The target is an HMA domain-containing protein from rice (Oryza).

Target sequence: MGILVISADLKCCRCKEKLSKILCSLRDKYGIEKTEYEDKDDRVIVRGNFPTDKLRSVIWCKAGRKLIRDIAVVDVWPPPKKPETAGGTTPAPAVANPSARRNGRRYAAQS

Starting nanobody, with both chains numbered sequentially: EVQLVESGGGLVQAGGSLRLSCVASGITISDRLMAWYRQPPGNERDWVATIYEENIMYADSVKGRFTVSRDNAKNTLYLQMNSLEPEDTATYYCWDEEDDIWGQGTLVTVSS

Co-folded model of the target and the binder:
């Protein structure tokens, strides 16, 4: 299962439409299973069982640098929650932070 | 049948230059996304550069040193490699994205 994170200006309607058409045209050939548009964060998340290096290069070259700022290959998305810094011996007044009790659902830990 | 044939590999000194060719038959390369990949000895195949219409993209490791071009009359894709380093030693392949066809590869060895 491959994941690409595309950085692009999704607030530009024309730019988003062009990118969407490119991804749609590649969907069946490359086995794209899910495309998520995160407009607030200017990201598109592409998931599927595809050769990540090949698909990254194809999307980038078809769209061009005017449309896409970057394409990252990641193993997991969204990123796992980072542990608190300072490794547990910090004298920080940790006020028994209840949010640390966790087991919240995360997508990134799935196989 | 679609066929890609790379040539132009050989032994070259560090700092030198070499031009690779990929002659295509059974397709017209001007309408297609084409790419160069390389496989260093004992390693996986790495992306080098991709060309589609007016867009050309390069891997960071070769940017500024390598140039992709086409000669549509000869149906040939080129890779001009300048300022070669020993780390550029690899078998170089051209790739046709539409039909997912690879050439047989041409070996480039860069000696220091």
């Amino acid at each position: 299962m491959g994941i690409l994170v595309i950085s692009a200006d999704l607030k530009c309607c024309r730019c988003k439409e062009k990118l969407s058409k490119i991804l749609c045209s590649l969907r069946d050939k490359y086995g794209i299973e899910k495309t998520e548009y995160e407009d607030k964060d200017d990201r598109v998340i592409v998931r599927g069982n595809f050769p990540t290096d090949k698909l990254r290069s194809v999307i980038w070259c078809k769209a061009g640098r005017k449309l896409i700022r970057d394409i990252a290959v990641v193993d997991v998305w969204p990123p796992p929650k980072k542990p608190e810094t300072a490794g547990g011996t910090t004298p920080a007044p940790a006020v028994a932070n209840p949010s640390a009790r966790r087991n919240g659902r995360r997508y990134a830990a799935q196989s | 049948e679609v066929q890609l044939v790379e040539s132009g590999g050989g032994l070259v000194q560090a700092g030198g230059s070499l031009r690779l060719s990929c002659v295509a038959s059974g397709i017209t390369i001007s309408d297609r996304l084409m790419a160069w990949y390389r496989q260093p000895p004992g390693n996986e195949r790495d992306w080098v550069a991709t060309i589609y219409e007016e867009n050309i993209m390069y891997a960071d490791s070769v940017k500024g040193r390598f140039t992709v071009s086409r000669d549509n009359a000869k149906n040939t894709l080129y890779l001009q490699m300048n300022s070669l380093e020993p780390e550029d030693t690899a078998t170089y392949y051209c790739w046709d994205e539409e039909d997912d066809i690879w050439g047989q590869g041409t070996l480039v060895t860069v000696s220091s």

All structures and outcomes here are model predictions, and none comes from an experiment.

## Position 33

The binder's Leu33, in CDR1, rests against the target's Val58 and Lys62. What happens when a candidate changes Leu33 to Arg?

The substitution is predicted to be severely damaging, and Leu33 stays. The model finds no reliable way to place this candidate. A long, positive side chain probably suits neither the hydrophobic Val58 nor the positive Lys62.

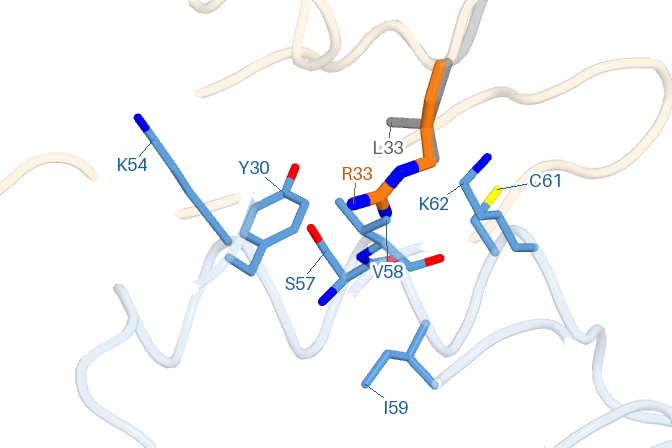
Leu33 to Arg, overlaid on the earlier pose near target Val58, Cys61 and Lys62, with the old side chain gray, the new one orange and target residues blue. Each close-up shows one of several predicted models, with close polar atoms joined by dashes; the discussion ignores those that don't recur across predictions.

## Position 52

In the binder's CDR2, Tyr52 lies against target Cys61 and Lys62. How does Tyr52 to Asn fare?

This candidate is a better predicted binder and becomes the working design. Asn52 touches only Cys61, but the binder's Leu33 now reaches Cys61 too, and its framework Tyr37 gains a hydrogen bond to target Ser57. Removing the ring may let neighboring residues settle against the target helix.

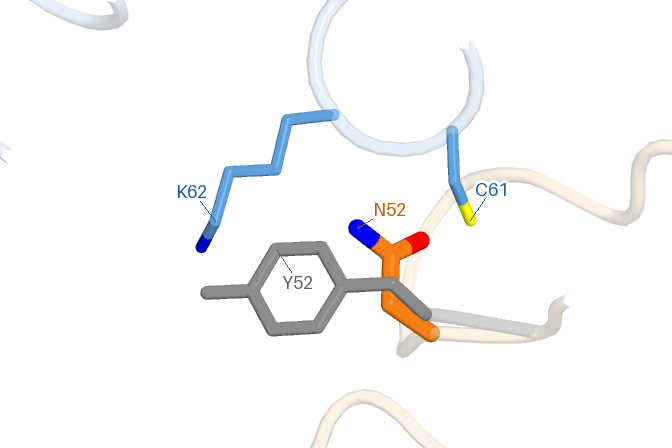
Tyr52 to Asn, with target Cys61 and Lys62.

## Positions 51 and 57

The binder's Ile51 only grazes target Cys61, while Met57, also in CDR2, contacts Trp60 and Cys61. What follows from pairing Ile51 to Phe with Met57 to Leu?

The pair comes out behind in the prediction and is dropped. Phe51 remains marginal, and Leu57 keeps only Trp60. The binder shifts, so that its Thr50 packs against and hydrogen-bonds to target Ser57 while Tyr37 loses its bond there. Either substitution could be responsible.

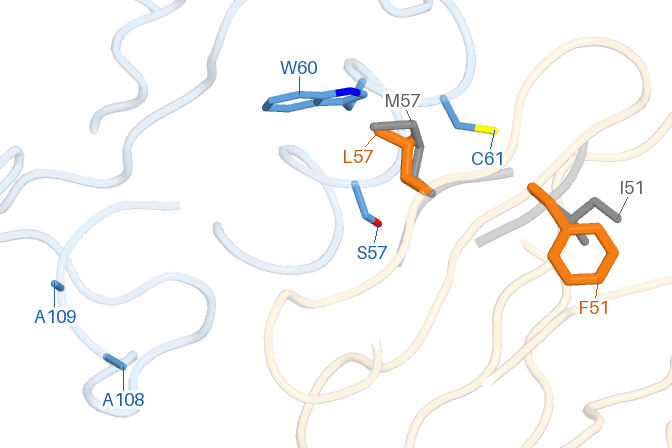
Ile51 to Phe and Met57 to Leu, with target Ser57, Trp60 and Cys61.

## Position 52 again

The working design's Asn52 sits against target Cys61. What does Asn52 to Ser do?

The candidate is predicted to bind much worse, so Asn52 remains. Ser52 hardly reaches Cys61, and the binder's Leu33 loses its contact with that residue. Serine seems too short to fill the space.

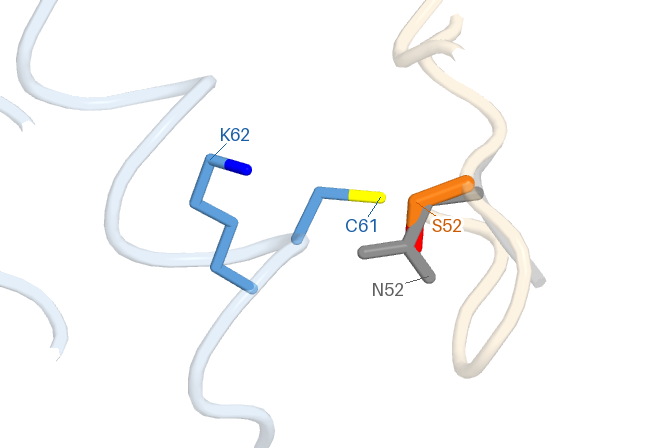
Asn52 to Ser, with target Cys61 and Lys62.

## Position 50

Thr50, in the binder's CDR2, also contacts target Cys61. How does the prediction respond to Thr50 to Tyr?

This candidate falls far behind, and the working design keeps Thr50. No dependable pose emerges, plausibly because an aromatic ring cannot fit where a small side chain meets the helix.

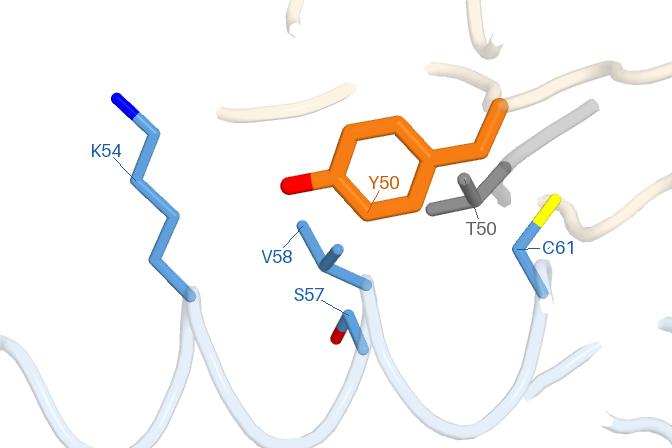
Thr50 to Tyr, with target Ser57, Val58 and Cys61.

## Position 55

The binder's Asn55, in CDR2, touches target Cys61 and hydrogen-bonds to its backbone. What is the effect of Asn55 to Gln?

The substitution is predicted to be tolerated, with no real gain, and is not adopted. Gln55 makes the same contacts, presumably because it offers the same amide group on a slightly longer side chain.

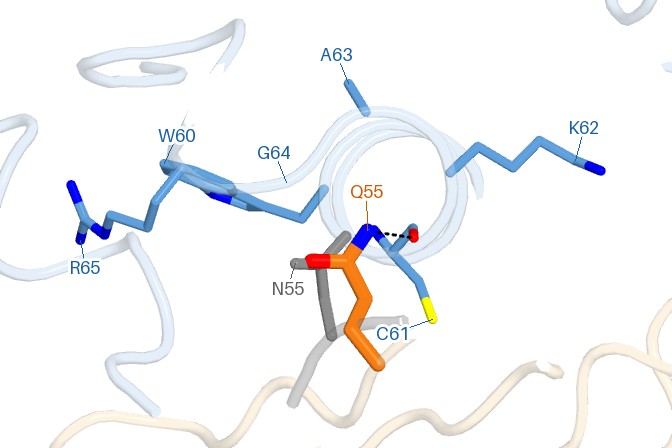
Asn55 to Gln, with the target stretch from Trp60 to Arg65.

## Position 98

In CDR3, the binder's Glu98 makes a backbone hydrogen bond to target Lys29. Does Glu98 to Asp matter?

Predicted binding is essentially unchanged, and Glu98 stays. Asp98 keeps the bond, as might be expected of a contact made through the main chain.

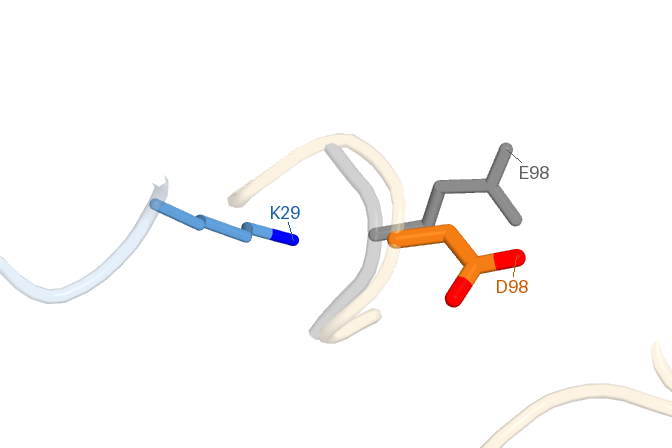
Glu98 to Asp, with target Lys29.

## Positions 55 and 100

The binder's Asn55 bonds to the backbone of target Cys61, and its CDR3 Asp100 forms a salt bridge with target Lys54. What comes of Asn55 to Tyr together with Asp100 to Thr?

The result is a far poorer predicted binder, which cannot be placed with confidence and is set aside. Tyrosine replaces an amide with a bulky ring, and threonine removes the charge facing Lys54. Either or both could explain the loss.

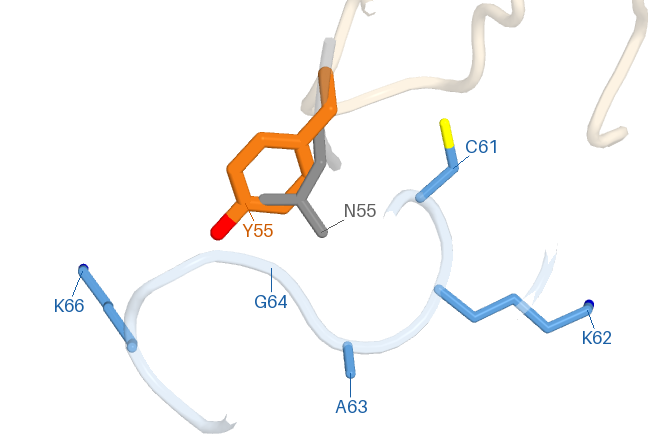
Asn55 to Tyr, with target Cys61, Lys62, Ala63 and Gly64.

## Positions 50 and 55

The binder's Thr50 and Asn55 both touch target Cys61, and Asn55 also bonds to its backbone. How does a candidate with Thr50 to Val and Asn55 to Gln compare?

It comes out far ahead in the prediction, and both substitutions enter the working design. Val50 rests on Cys61, and Gln55 bonds to the backbone of both Cys61 and Lys62. The pose shifts: binder Met57 leaves Cys61, and two framework salt bridges appear, from Asp46 to target Arg56 and from Asp60 to target Arg65.

Since Gln55 alone made little difference, the gain probably comes from Val50 or from the combination. Valine resembles threonine in shape but has a methyl in place of the hydroxyl, which may suit the largely nonpolar cysteine.

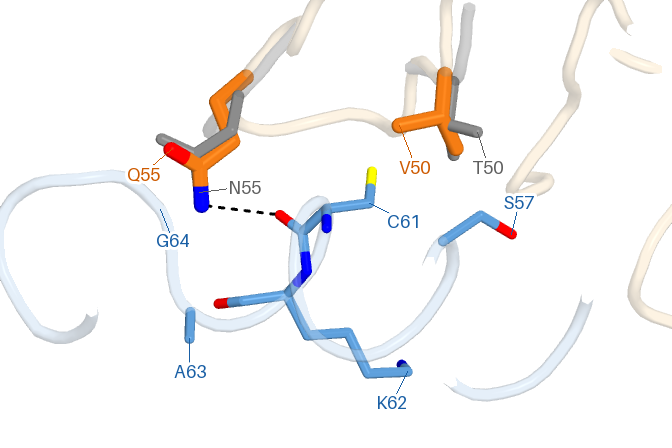
Thr50 to Val and Asn55 to Gln, with target Ser57, Cys61 and Lys62.

## Position 52 in the shifted pose

The binder's Asn52 still contacts target Cys61. What happens with Asn52 to Tyr, which restores the starting residue?

The reversal is predicted to be damaging, so Asn52 is retained. Tyr52 only brushes Cys61 and Lys62. Binder Leu33 loses Lys62, and Gln55 loses both its packing and its hydrogen bond at Cys61. Together with the serine result, this suggests that the site prefers an intermediate size.

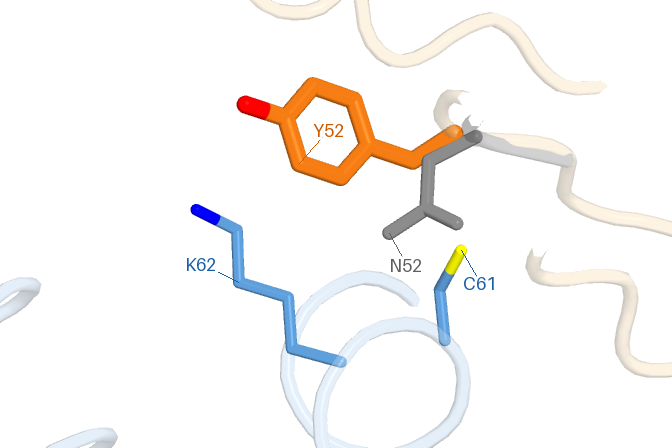
Asn52 to Tyr, with target Cys61 and Lys62.

## Histidine at position 55

The working design's Gln55 touches target Cys61 and bonds to the backbone of Cys61 and Lys62. How does Gln55 to His do?

The prediction is about level, and Gln55 stays. His55 keeps the Cys61 bond and lies against target Ala63 and Gly64. Binder Leu33 loses target Lys62, and binder Lys63 comes near the similarly charged target Arg65. Histidine can also donate a hydrogen bond, which may be why it serves about as well.

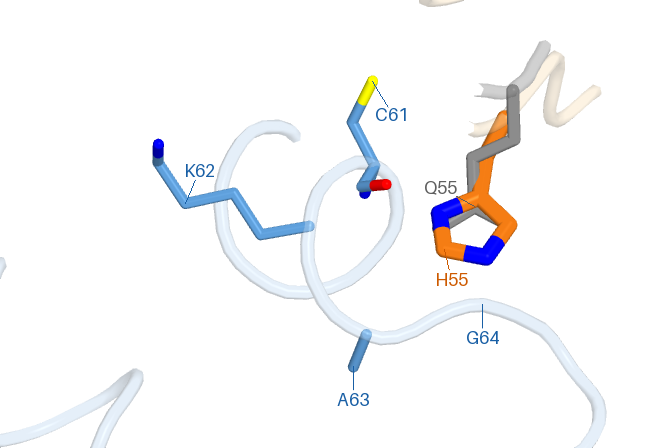
Gln55 to His, with target Cys61, Lys62, Ala63 and Gly64.

## Position 57

The binder's Met57 now lies across target Trp60, Gly64 and Arg65. What does Met57 to Val bring?

The substitution is predicted to be advantageous and joins the working design. Val57 keeps Trp60 and Arg65, and the neighboring binder Tyr58 gains a backbone hydrogen bond to Arg65. A compact, β-branched side chain may let the strand approach more closely while still covering the tryptophan.

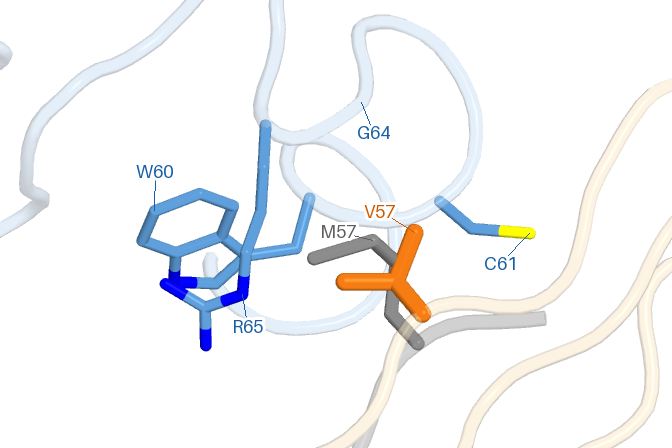
Met57 to Val, with target Trp60, Gly64 and Arg65.

## Positions 58 and 100

The binder's Tyr58, in CDR2, has that backbone bond to target Arg65, and Asp100 pairs with target Lys54. What is the outcome of Tyr58 to Ala with Asp100 to Pro?

This candidate is predicted to bind far worse and is discarded, with no trustworthy pose to inspect. Proline removes a charge and restricts the CDR3 backbone, while alanine removes a ring that may support the binder's own structure. Their effects cannot be separated.

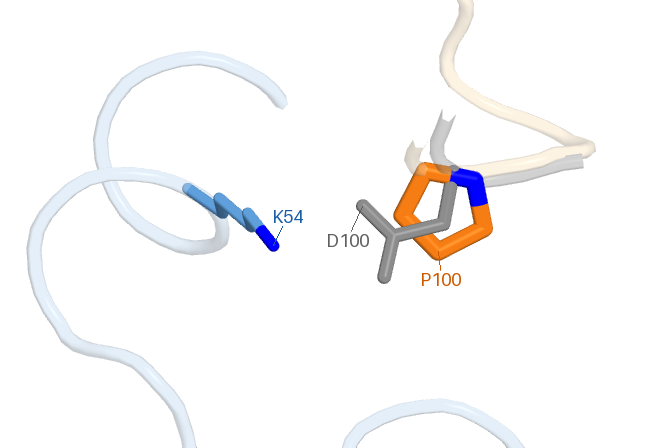
Asp100 to Pro, overlaid on the earlier pose beside target Lys54.

## Lysine at position 55

The binder's Gln55 bonds to the main chain of target Cys61 and Lys62. Does Gln55 to Lys change the picture?

It is predicted to be tolerated but no better, so the working design is unchanged. Lys55 bonds to the backbone of Lys62 and lies along target Lys62, Ala63 and Gly64, while binder Val57 loses contact with Arg65. The amine probably takes over as a donor to the carbonyls exposed at the end of the helix.

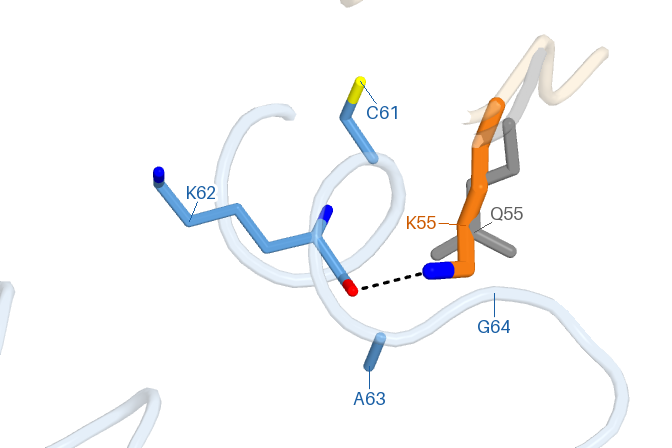
Gln55 to Lys, with target Cys61, Lys62, Ala63 and Gly64.

## Positions 98 and 100

The binder's Glu98 has a backbone bond to target Lys29, and Asp100 a salt bridge to target Lys54. How do Glu98 to Asp and Asp100 to Gln fare together?

They give a poorer predicted binder, and neither is kept. Asp98 preserves its bond, while Gln100 trades the salt bridge for hydrogen bonds to target Tyr30 and Lys54. Asp98 alone was neutral in an earlier design, so the change at position 100 is the likelier cause.

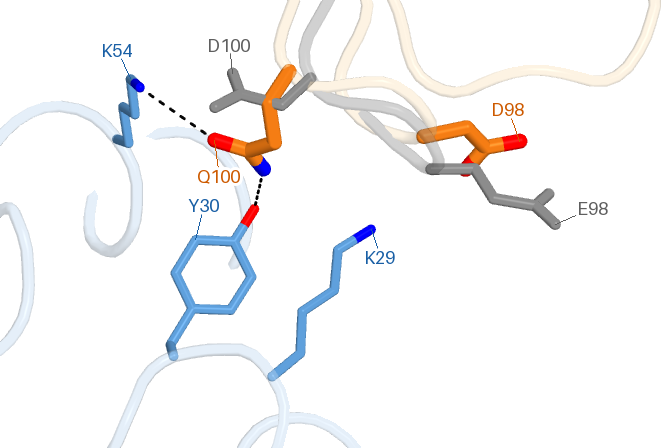
Glu98 to Asp and Asp100 to Gln, with target Lys29, Tyr30 and Lys54.

## Glutamate at position 55

The amide of the binder's Gln55 bonds to the backbone of target Cys61 and Lys62. What about Gln55 to Glu?

The candidate comes out behind in the prediction, leaving Gln55 in place. Glu55 loses both bonds and makes only glancing contact with target Cys61 and Gly64. Although similar in shape, a carboxylate cannot donate hydrogen bonds, and its charge is probably unwelcome near backbone carbonyls.

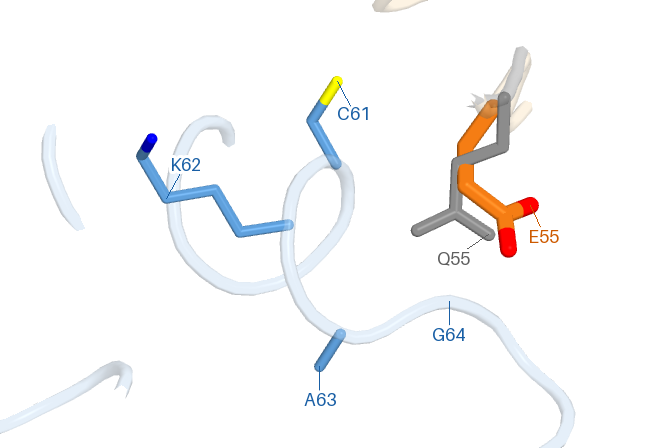
Gln55 to Glu, with target Cys61, Lys62, Ala63 and Gly64.

## Position 100

The binder's Asp100 forms a salt bridge with target Lys54. What is predicted for Asp100 to Glu?

The candidate is predicted to bind worse, and Asp100 stays. Glu100 still forms the salt bridge, so the contacts do not explain the loss.

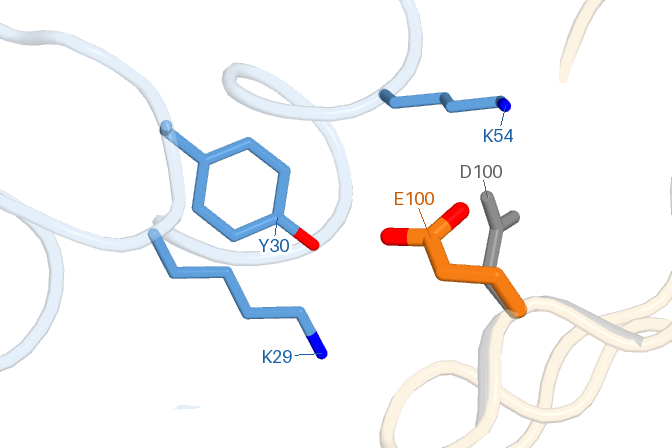
Asp100 to Glu, with target Lys29, Tyr30 and Lys54.

## What this target wants

The best design carries Thr50 to Val, Tyr52 to Asn, Asn55 to Gln and Met57 to Val, all in CDR2. It is a far better predicted binder than the starting nanobody, and its interface is modelled with confidence.

Final sequence: EVQLVESGGGLVQAGGSLRLSCVASGITISDRLMAWYRQPPGNERDWVAVINEEQIVYADSVKGRFTVSRDNAKNTLYLQMNSLEPEDTATYYCWDEEDDIWGQGTLVTVSS

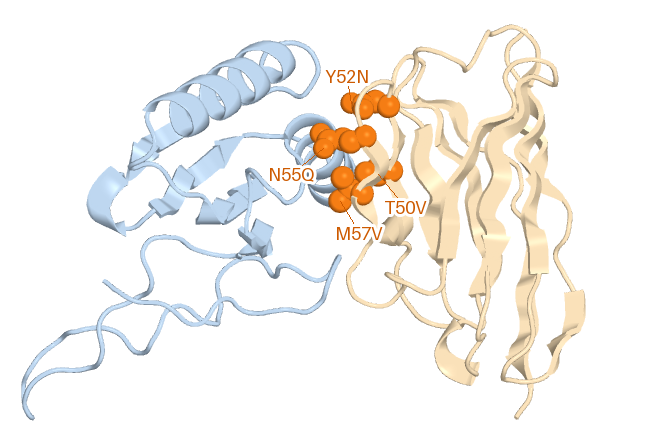
The final complex, with the target pale blue, the binder pale orange and the side chains that differ from the start as orange spheres.

The predictions favor modestly sized side chains around the target helix that carries Ser57, Val58, Trp60 and Cys61. On the binder, that means hydrophobic Leu33, Val50 and Val57, with the medium-sized Asn52. Position 55 appears to need a hydrogen-bond donor for the backbone at the end of that helix: Gln, His and Lys do about equally well, and Asn matched Gln in an earlier design.

The favored design also meets the target's positive charges with acids: Asp46 with Arg56, Asp60 with Arg65, Glu97 with Lys29 and Asp100 with Lys54. Of these, only position 100 was varied, and every candidate lacking its aspartate fell behind. Position 98 accepts Glu or Asp. The binder's Tyr37, Trp47, Trp95 and Trp102 add aromatic contacts along the helix, though none was tested by substitution.

The predictions argue against Arg at binder position 33, Tyr at 50, Tyr or Ser at 52, Glu at 55, and even the conservative Glu at 100.